Researcher: The target is gliding motility protein GldC, with the sequence: MSSKKSTIQVNVETDENNIPENLTWSAQDGGVENEEAKAVMLSLWDHHNQETLRIDLWTKDMPMDEMKKFFHQTLVTMSDTYYRATNDEKMTETMKDFCDYFAEKLDLKKE

The starting minibinder is: NDPEEEDHKRPAGIAVSLVKGDETLFEFSFRADMDNDDDSVISIVHDGKTVKYSLAERGKAKAHLLAIYAATEKEIIKRAIRISLQLFFN

Predicted structure:
Amino acid sequence: MSSKKSTIQVNVETDENNIPENLTWSAQDGGVENEEAKAVMLSLWDHHNQETLRIDLWTKDMPMDEMKKFFHQTLVTMSDTYYRATNDEKMTETMKDFCDYFAEKLDLKKE
Amino acid sequence: NDPEEEDHKRPAGIAVSLVKGDETLFEFSFRADMDNDDDSVISIVHDGKTVKYSLAERGKAKAHLLAIYAATEKEIIKRAIRISLQLFFN
């Protein structure tokens, strides 16, 4: 087999009521092993059905204001990924304008 | 000094959702209420209908997922249900 394979792994640890308590992730080829995260968003494209499966997890100790920051930063980086994937400068600019609006309305740029 | 300390509720959640275009085809979600288990919400969306359960009703929610699993012919909905069962009912 001539292809190379890399694994990204997300582990979900739950309490006795199956509430997410701790999330860890690994990417051994990138030197990441059992790093903690308070939230994970996965988006998986099913080519055959043209459908997106999402798995969203966040832990008991994820603060609500950090969740808002997480969404903002996710939207920003999704805009960048969209540009890298499509070269669609105009839509990327529109996406980034929304990201600025999102941050302003949620008061995320006050530090 | 940070005055945000008087509300320490931290939502915890699981969402497994399947979307096509603008339509949610299936969703399992759970949102914990850390102060009162009776306020925690399990939500199942399928076939345009949303049904909610309390945490005390988790057995009914599991039965609902299993009924959808048995009735659906869409393999990807079966996979979403298996993931939901693994994450919340394992």

Modeller: All structures and outcomes here are computed predictions, not measurements, and real binding may differ.

Researcher: How does the first trial, V16R+F88N in the binder, fare?

Modeller: It ranks lower than the start, which remains the running best. In the binder's first strand, V16 only grazes target L53 and R54, while arginine reaches target I55. In the third helix, N88 trades phenylalanine's packing against target N18 for a hydrogen bond to its backbone. Binder L87 also bonds to N18 but leaves target L57. A charge among hydrophobic side chains may be the cost, though either substitution could contribute.

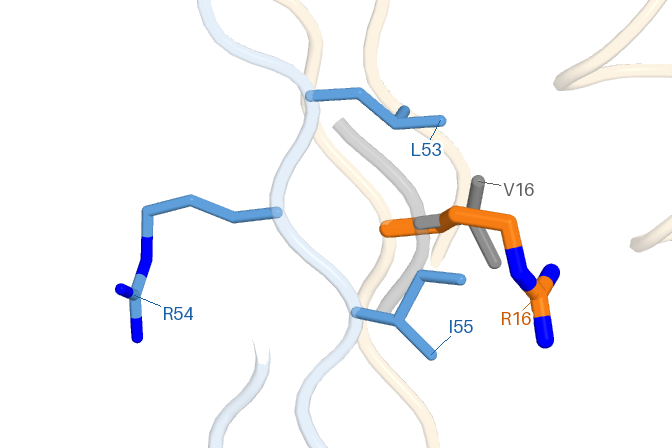
V16R beside target L53, R54 and I55, with the old side chain gray, the new one orange and target residues blue. Here and below, any dashes link polar atoms that lie close in one sampled model; the text counts only contacts that most of the models share.

Researcher: What about L87F+F88I, in the third helix?

Modeller: It ranks about level and is not kept. L87 rests against target V12 and L57, whereas phenylalanine meets P20 and L57. I88 replaces packing against target N18 with backbone hydrogen bonds to N17 and N18, and binder A32 loses target I19. These exchanges may roughly cancel.

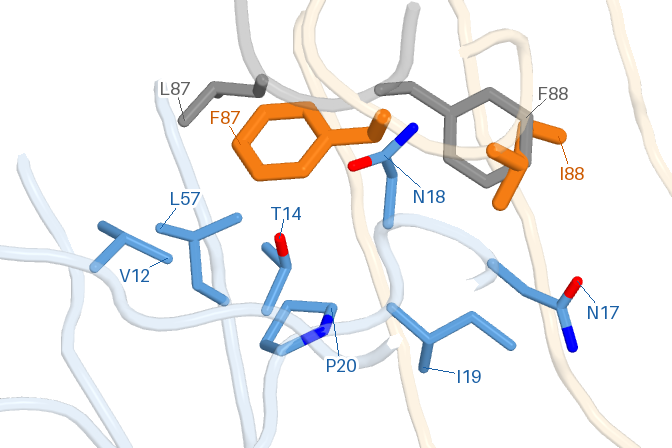
L87F+F88I with target V12, T14, N17, N18, I19, P20 and L57.

Researcher: And P11Y+R58K?

Modeller: The pair is predicted to improve binding and becomes the running best. In the first strand, Y11 keeps proline's backbone hydrogen bond to target W58 and its contact with target M64. In the second helix, K58 still bonds to target N18 but lacks arginine's bond to the N17 backbone. The contacts don't explain the gain. Tyrosine may suit a strand better than proline, but neither substitution can be credited alone.

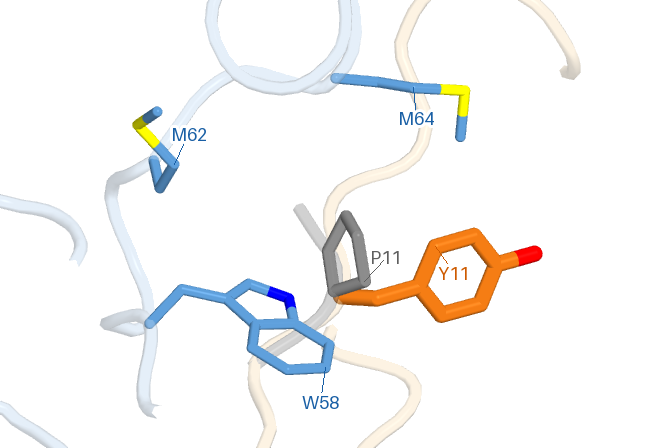
P11Y near target W58, M62 and M64.

Researcher: What does D7P do in the first helix?

Modeller: Predicted binding hardly changes, so D7 stays. Neither residue holds a steady contact with the target in this comparison.

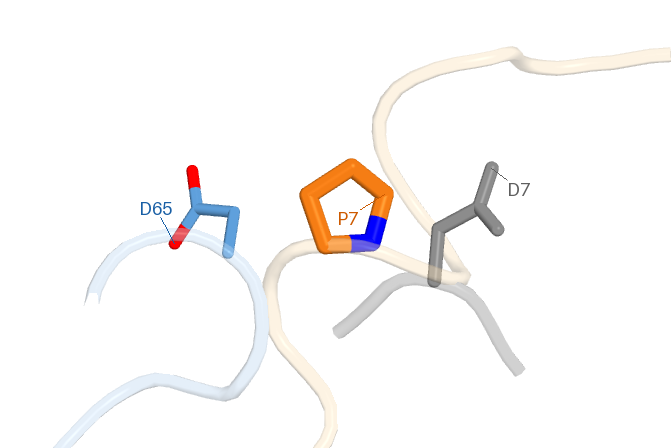
D7P near target D65, with the old binder laid onto the new pose.

Researcher: How about F30L, in the second strand?

Modeller: It ranks higher and is carried forward. F30 lies against target I19, which leucine only brushes, and binder K58 gains a hydrogen bond to the backbone of target N17. The smaller side chain may let this target loop settle more comfortably against the binder.

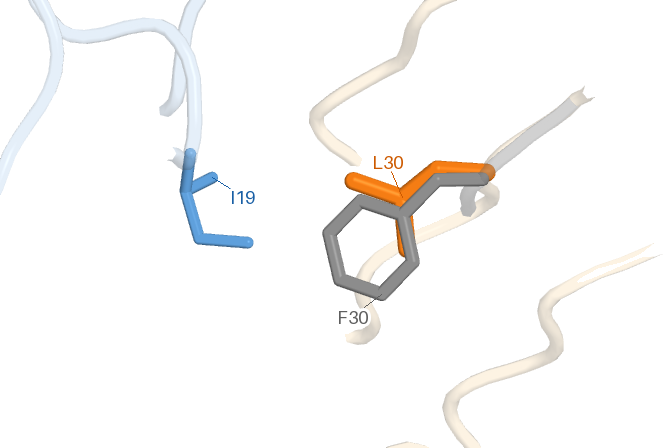
F30L beside target I19.

Researcher: What happens with L30F+A32E?

Modeller: It is predicted to impair binding greatly and is dropped. F30 again leans on target I19, and E32, further along the strand, touches I19 as alanine does. Restoring phenylalanine undoes the previous gain, but the larger loss suggests that glutamate adds a penalty, plausibly by placing a charge against a hydrophobic side chain.

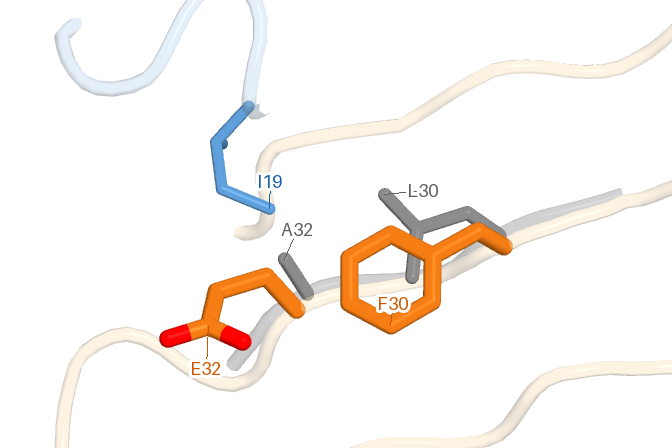
L30F+A32E around target I19.

Researcher: And K58N+L87N?

Modeller: That ranks far lower than the running best. N58 loses lysine's hydrogen bonds to target N17 and N18. N87 only skims target V12, T14 and N18, where leucine nestles against V12 and L57. Binder F88 gains a backbone hydrogen bond to N18, while binder R10 leaves target D61. Asparagine is probably too short at 58 and too polar at 87, though their shares of the loss are unknown.

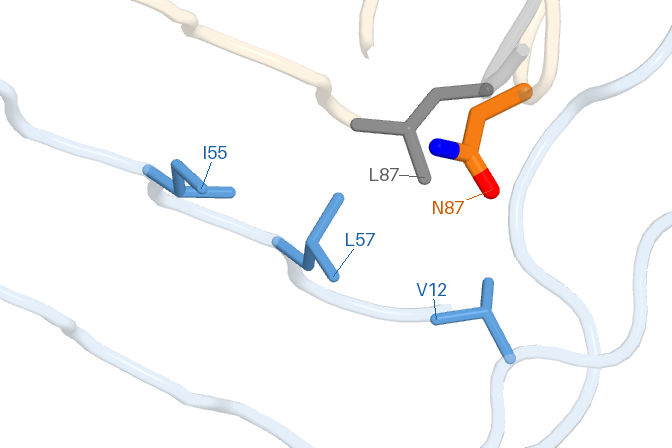
L87N with target V12, I55 and L57.

Researcher: What does I76T do in the third helix?

Modeller: It is predicted to improve binding and joins the running best. Isoleucine sits against target D46, whereas threonine touches and hydrogen bonds to target E51. Binder R79 now forms a salt bridge with D46, and binder K20 gains contact with target Q50. A small polar residue seems to suit this acidic patch, perhaps also by freeing D46 for a charged partner.

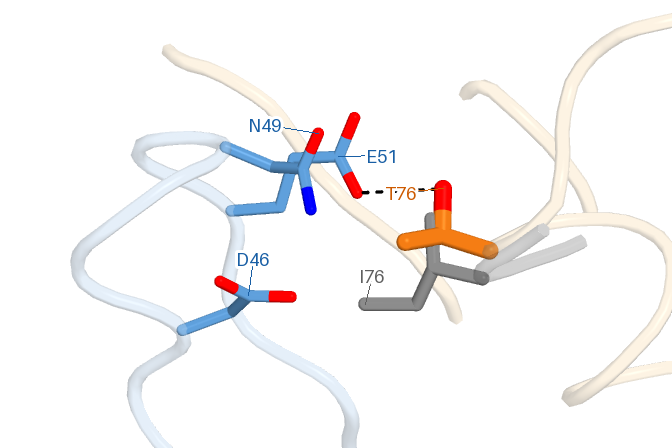
I76T among target D46, N49 and E51.

Researcher: How does G13L+F88T compare?

Modeller: It ranks lower and is set aside. In the first strand, L13 keeps glycine's backbone pairing with target W58 and adds packing against it. However, T88 has little of phenylalanine's contact with target N18, and binder L87 loses target L57. Either added bulk at 13 or the missing ring at 88 could disturb the fit.

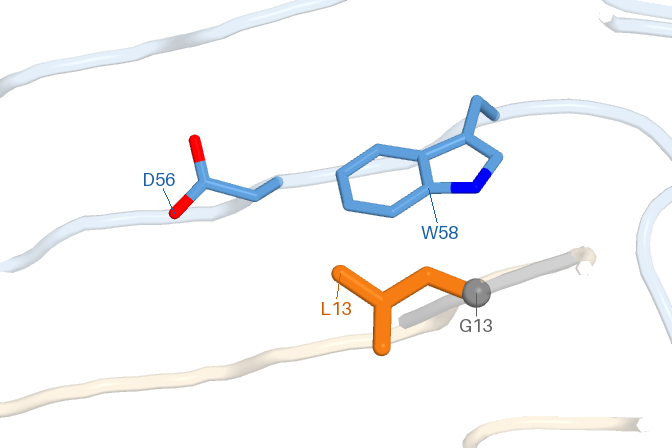
G13L beside target D56 and W58.

Researcher: What about L25R, in the second strand?

Modeller: The ranking is essentially unchanged, and L25 stays. Leucine's packing against target E51 becomes a salt bridge. E51 already pairs with binder K74, so another positive partner may add little.

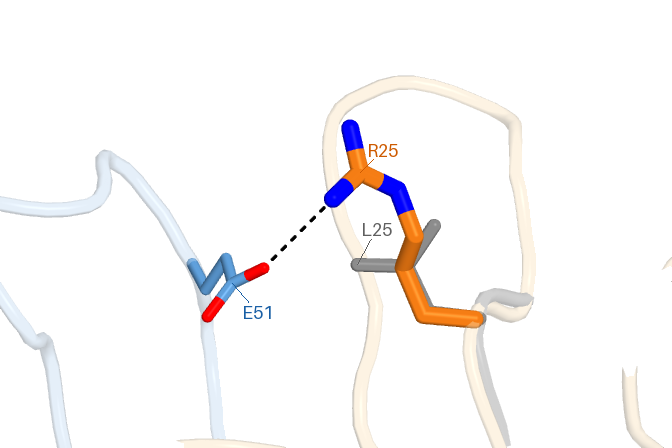
L25R beside target E51.

Researcher: And E6N+A80L?

Modeller: This pair is predicted to impair binding and is not kept. In the first helix, N6 loses glutamate's contact with target M64. In the third, L80 presses against target L53, which alanine scarcely reaches. Binder T76 shifts from target E51 to N49 and L53, and binder K20 loses target Q50. Leucine may disrupt the polar arrangement around T76, but the loss at position 6 could matter too.

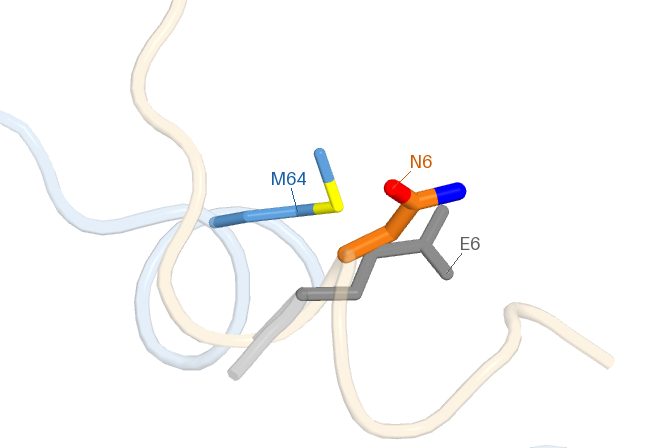
E6N near target M64.

Researcher: What comes of Y11F+M34V?

Modeller: It ranks about the same, so the running best stands. F11 preserves the backbone bond to target W58 and the contact with target M64, suggesting that tyrosine's hydroxyl is dispensable. In a binder loop, V34 meets target K60 as methionine does.

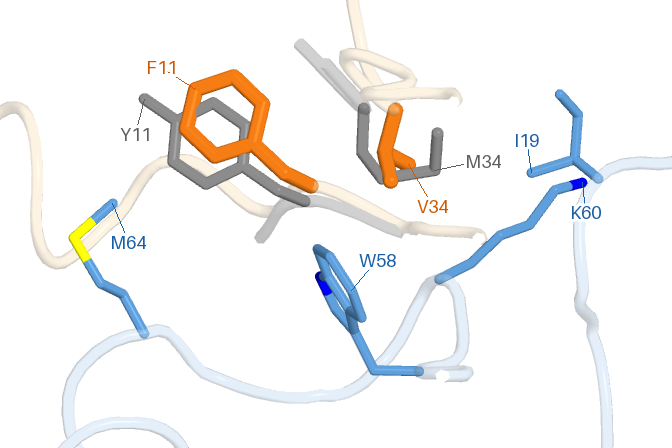
Y11F+M34V with target I19, W58, K60 and M64.

Researcher: How about the loop substitution K74R?

Modeller: Predicted binding is much the same, and K74 is retained. Both positive side chains form a salt bridge with target E51, so the chemistry changes little.

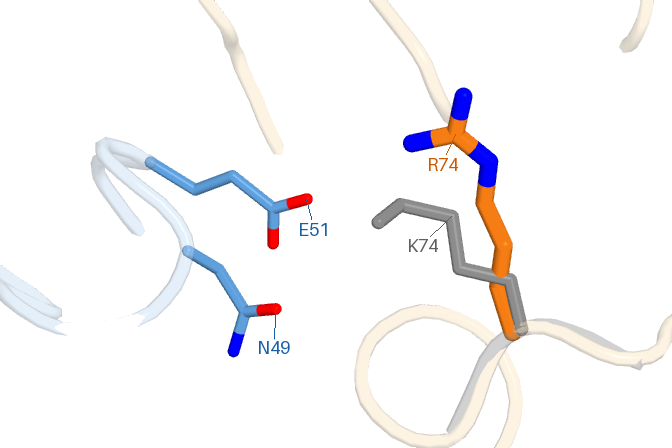
K74R near target N49 and E51.

Researcher: What does V16R do by itself?

Modeller: It ranks far lower, and V16 stays. Valine lightly touches target L53 and R54, while arginine lies against L53 and I55. Binder I83 loses I55, and binder L87 loses target L57. The long, charged side chain appears to displace the third helix from its hydrophobic partners. It could also account for the loss with V16R+F88N, although that trial has a different background.

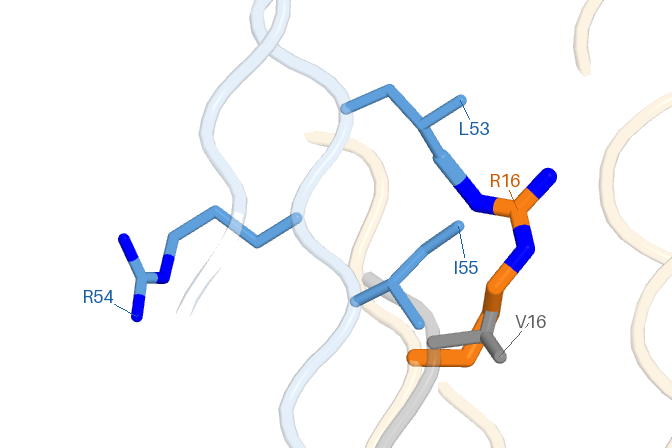
V16R with target L53, R54 and I55.

Researcher: And M34V by itself?

Modeller: It ranks level with the running best and is not adopted. Either side chain contacts target K60. This suggests that the level result for Y11F+M34V hides no opposing effects.

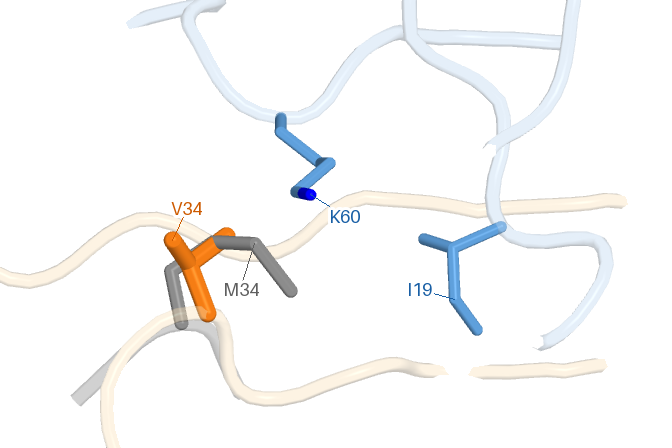
M34V near target I19 and K60.

Researcher: What about N90G, at the binder's C-terminus?

Modeller: There is no appreciable change in predicted binding, so N90 remains. Asparagine and glycine both only graze target N18, so there seems little to lose.

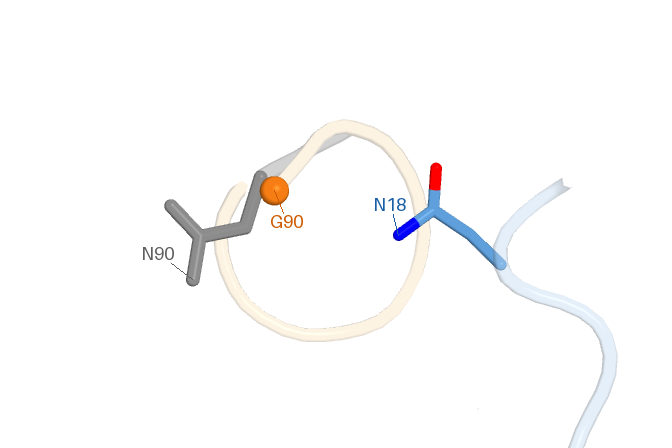
N90G beside target N18.

Researcher: How does D7N fare?

Modeller: It ranks about equal and is not carried forward. In the running best, D7 forms a salt bridge with target K68, while asparagine has no lasting contact. The bridge apparently contributes little, as is common when water competes for the charges.

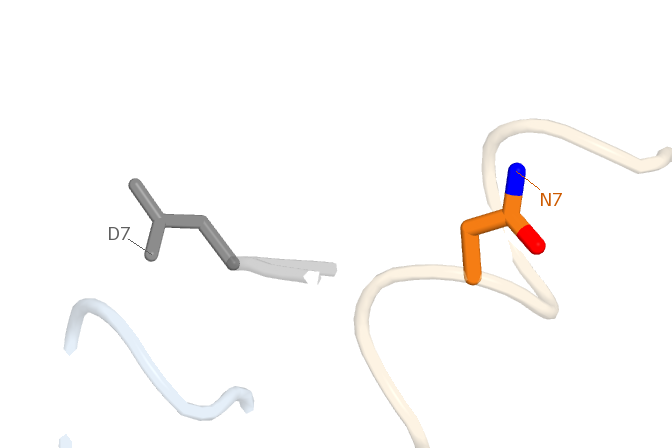
D7N, with the old binder laid onto the new pose and no target residue close enough to be drawn.

Researcher: And H8N, next to it in the first helix?

Modeller: Predicted binding holds steady, and H8 stays. Neither residue engages the target consistently, which probably explains the tolerance.

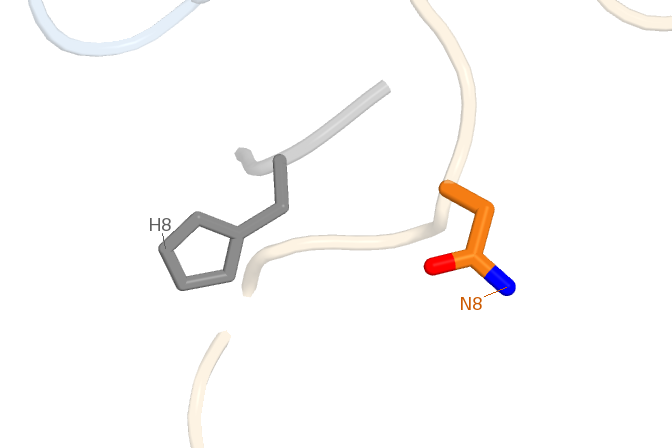
H8N, with the old binder overlaid on the new pose and no target residue near enough to show.

Researcher: What does K74G do?

Modeller: The ranking barely moves, and K74 is kept. Glycine gives up the salt bridge to target E51 and makes no steady contact in its place. With lysine, arginine and glycine all ranking alike, this bridge looks dispensable.

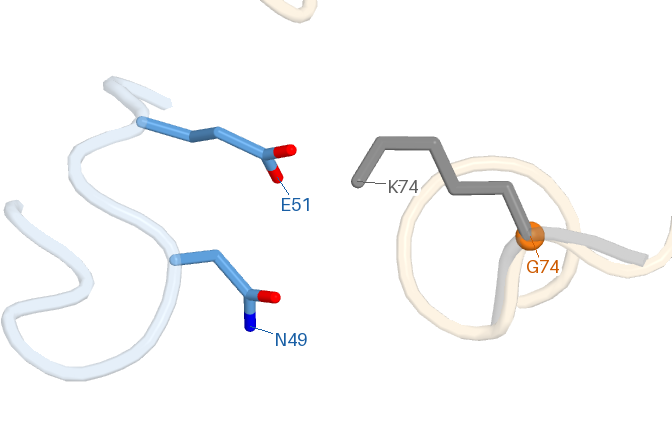
K74G near target N49 and E51.

Researcher: Which design is best overall?

Modeller: The one carrying P11Y+F30L+R58K+I76T, which ranks far higher than the start and has a confidently predicted interface. Its sequence is: NDPEEEDHKRYAGIAVSLVKGDETLFEFSLRADMDNDDDSVISIVHDGKTVKYSLAEKGKAKAHLLAIYAATEKETIKRAIRISLQLFFN

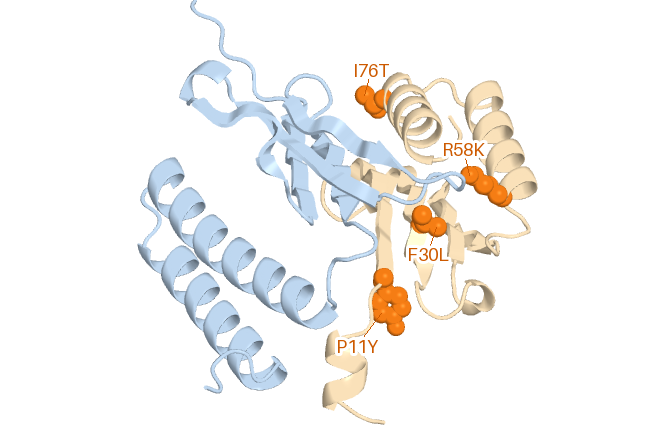
The whole final complex, with the target pale blue, the binder pale orange and side chains that differ from the start as orange spheres.

Researcher: What does this target want from a binder?

Modeller: The predictions favor a strand paired with the target's own, with binder G13, A15, S17 and V19 bonding through their backbones to target W58, D56, R54 and T52. Hydrophobic side chains accompany it, with binder I14 and L87 against target L57, L18 against target L53, and I83 against target I55.

Near the target's N17 to I19 loop, they favor leucine over phenylalanine at binder position 30, and probably a small, uncharged residue at 32 and a long hydrogen bond donor at 58. Beside target D46 and E51, they prefer threonine to isoleucine at binder position 76. Tyrosine and phenylalanine seem equally suitable at 11.

The clearest thing to avoid is arginine at 16, where compact valine ranks far higher. Paired substitutions also caution, less certainly, against a polar residue at 87, added bulk at 13 or 80, and a small polar residue at 88. Salt bridges from binder positions 7, 25 and 74 make little difference to predicted binding.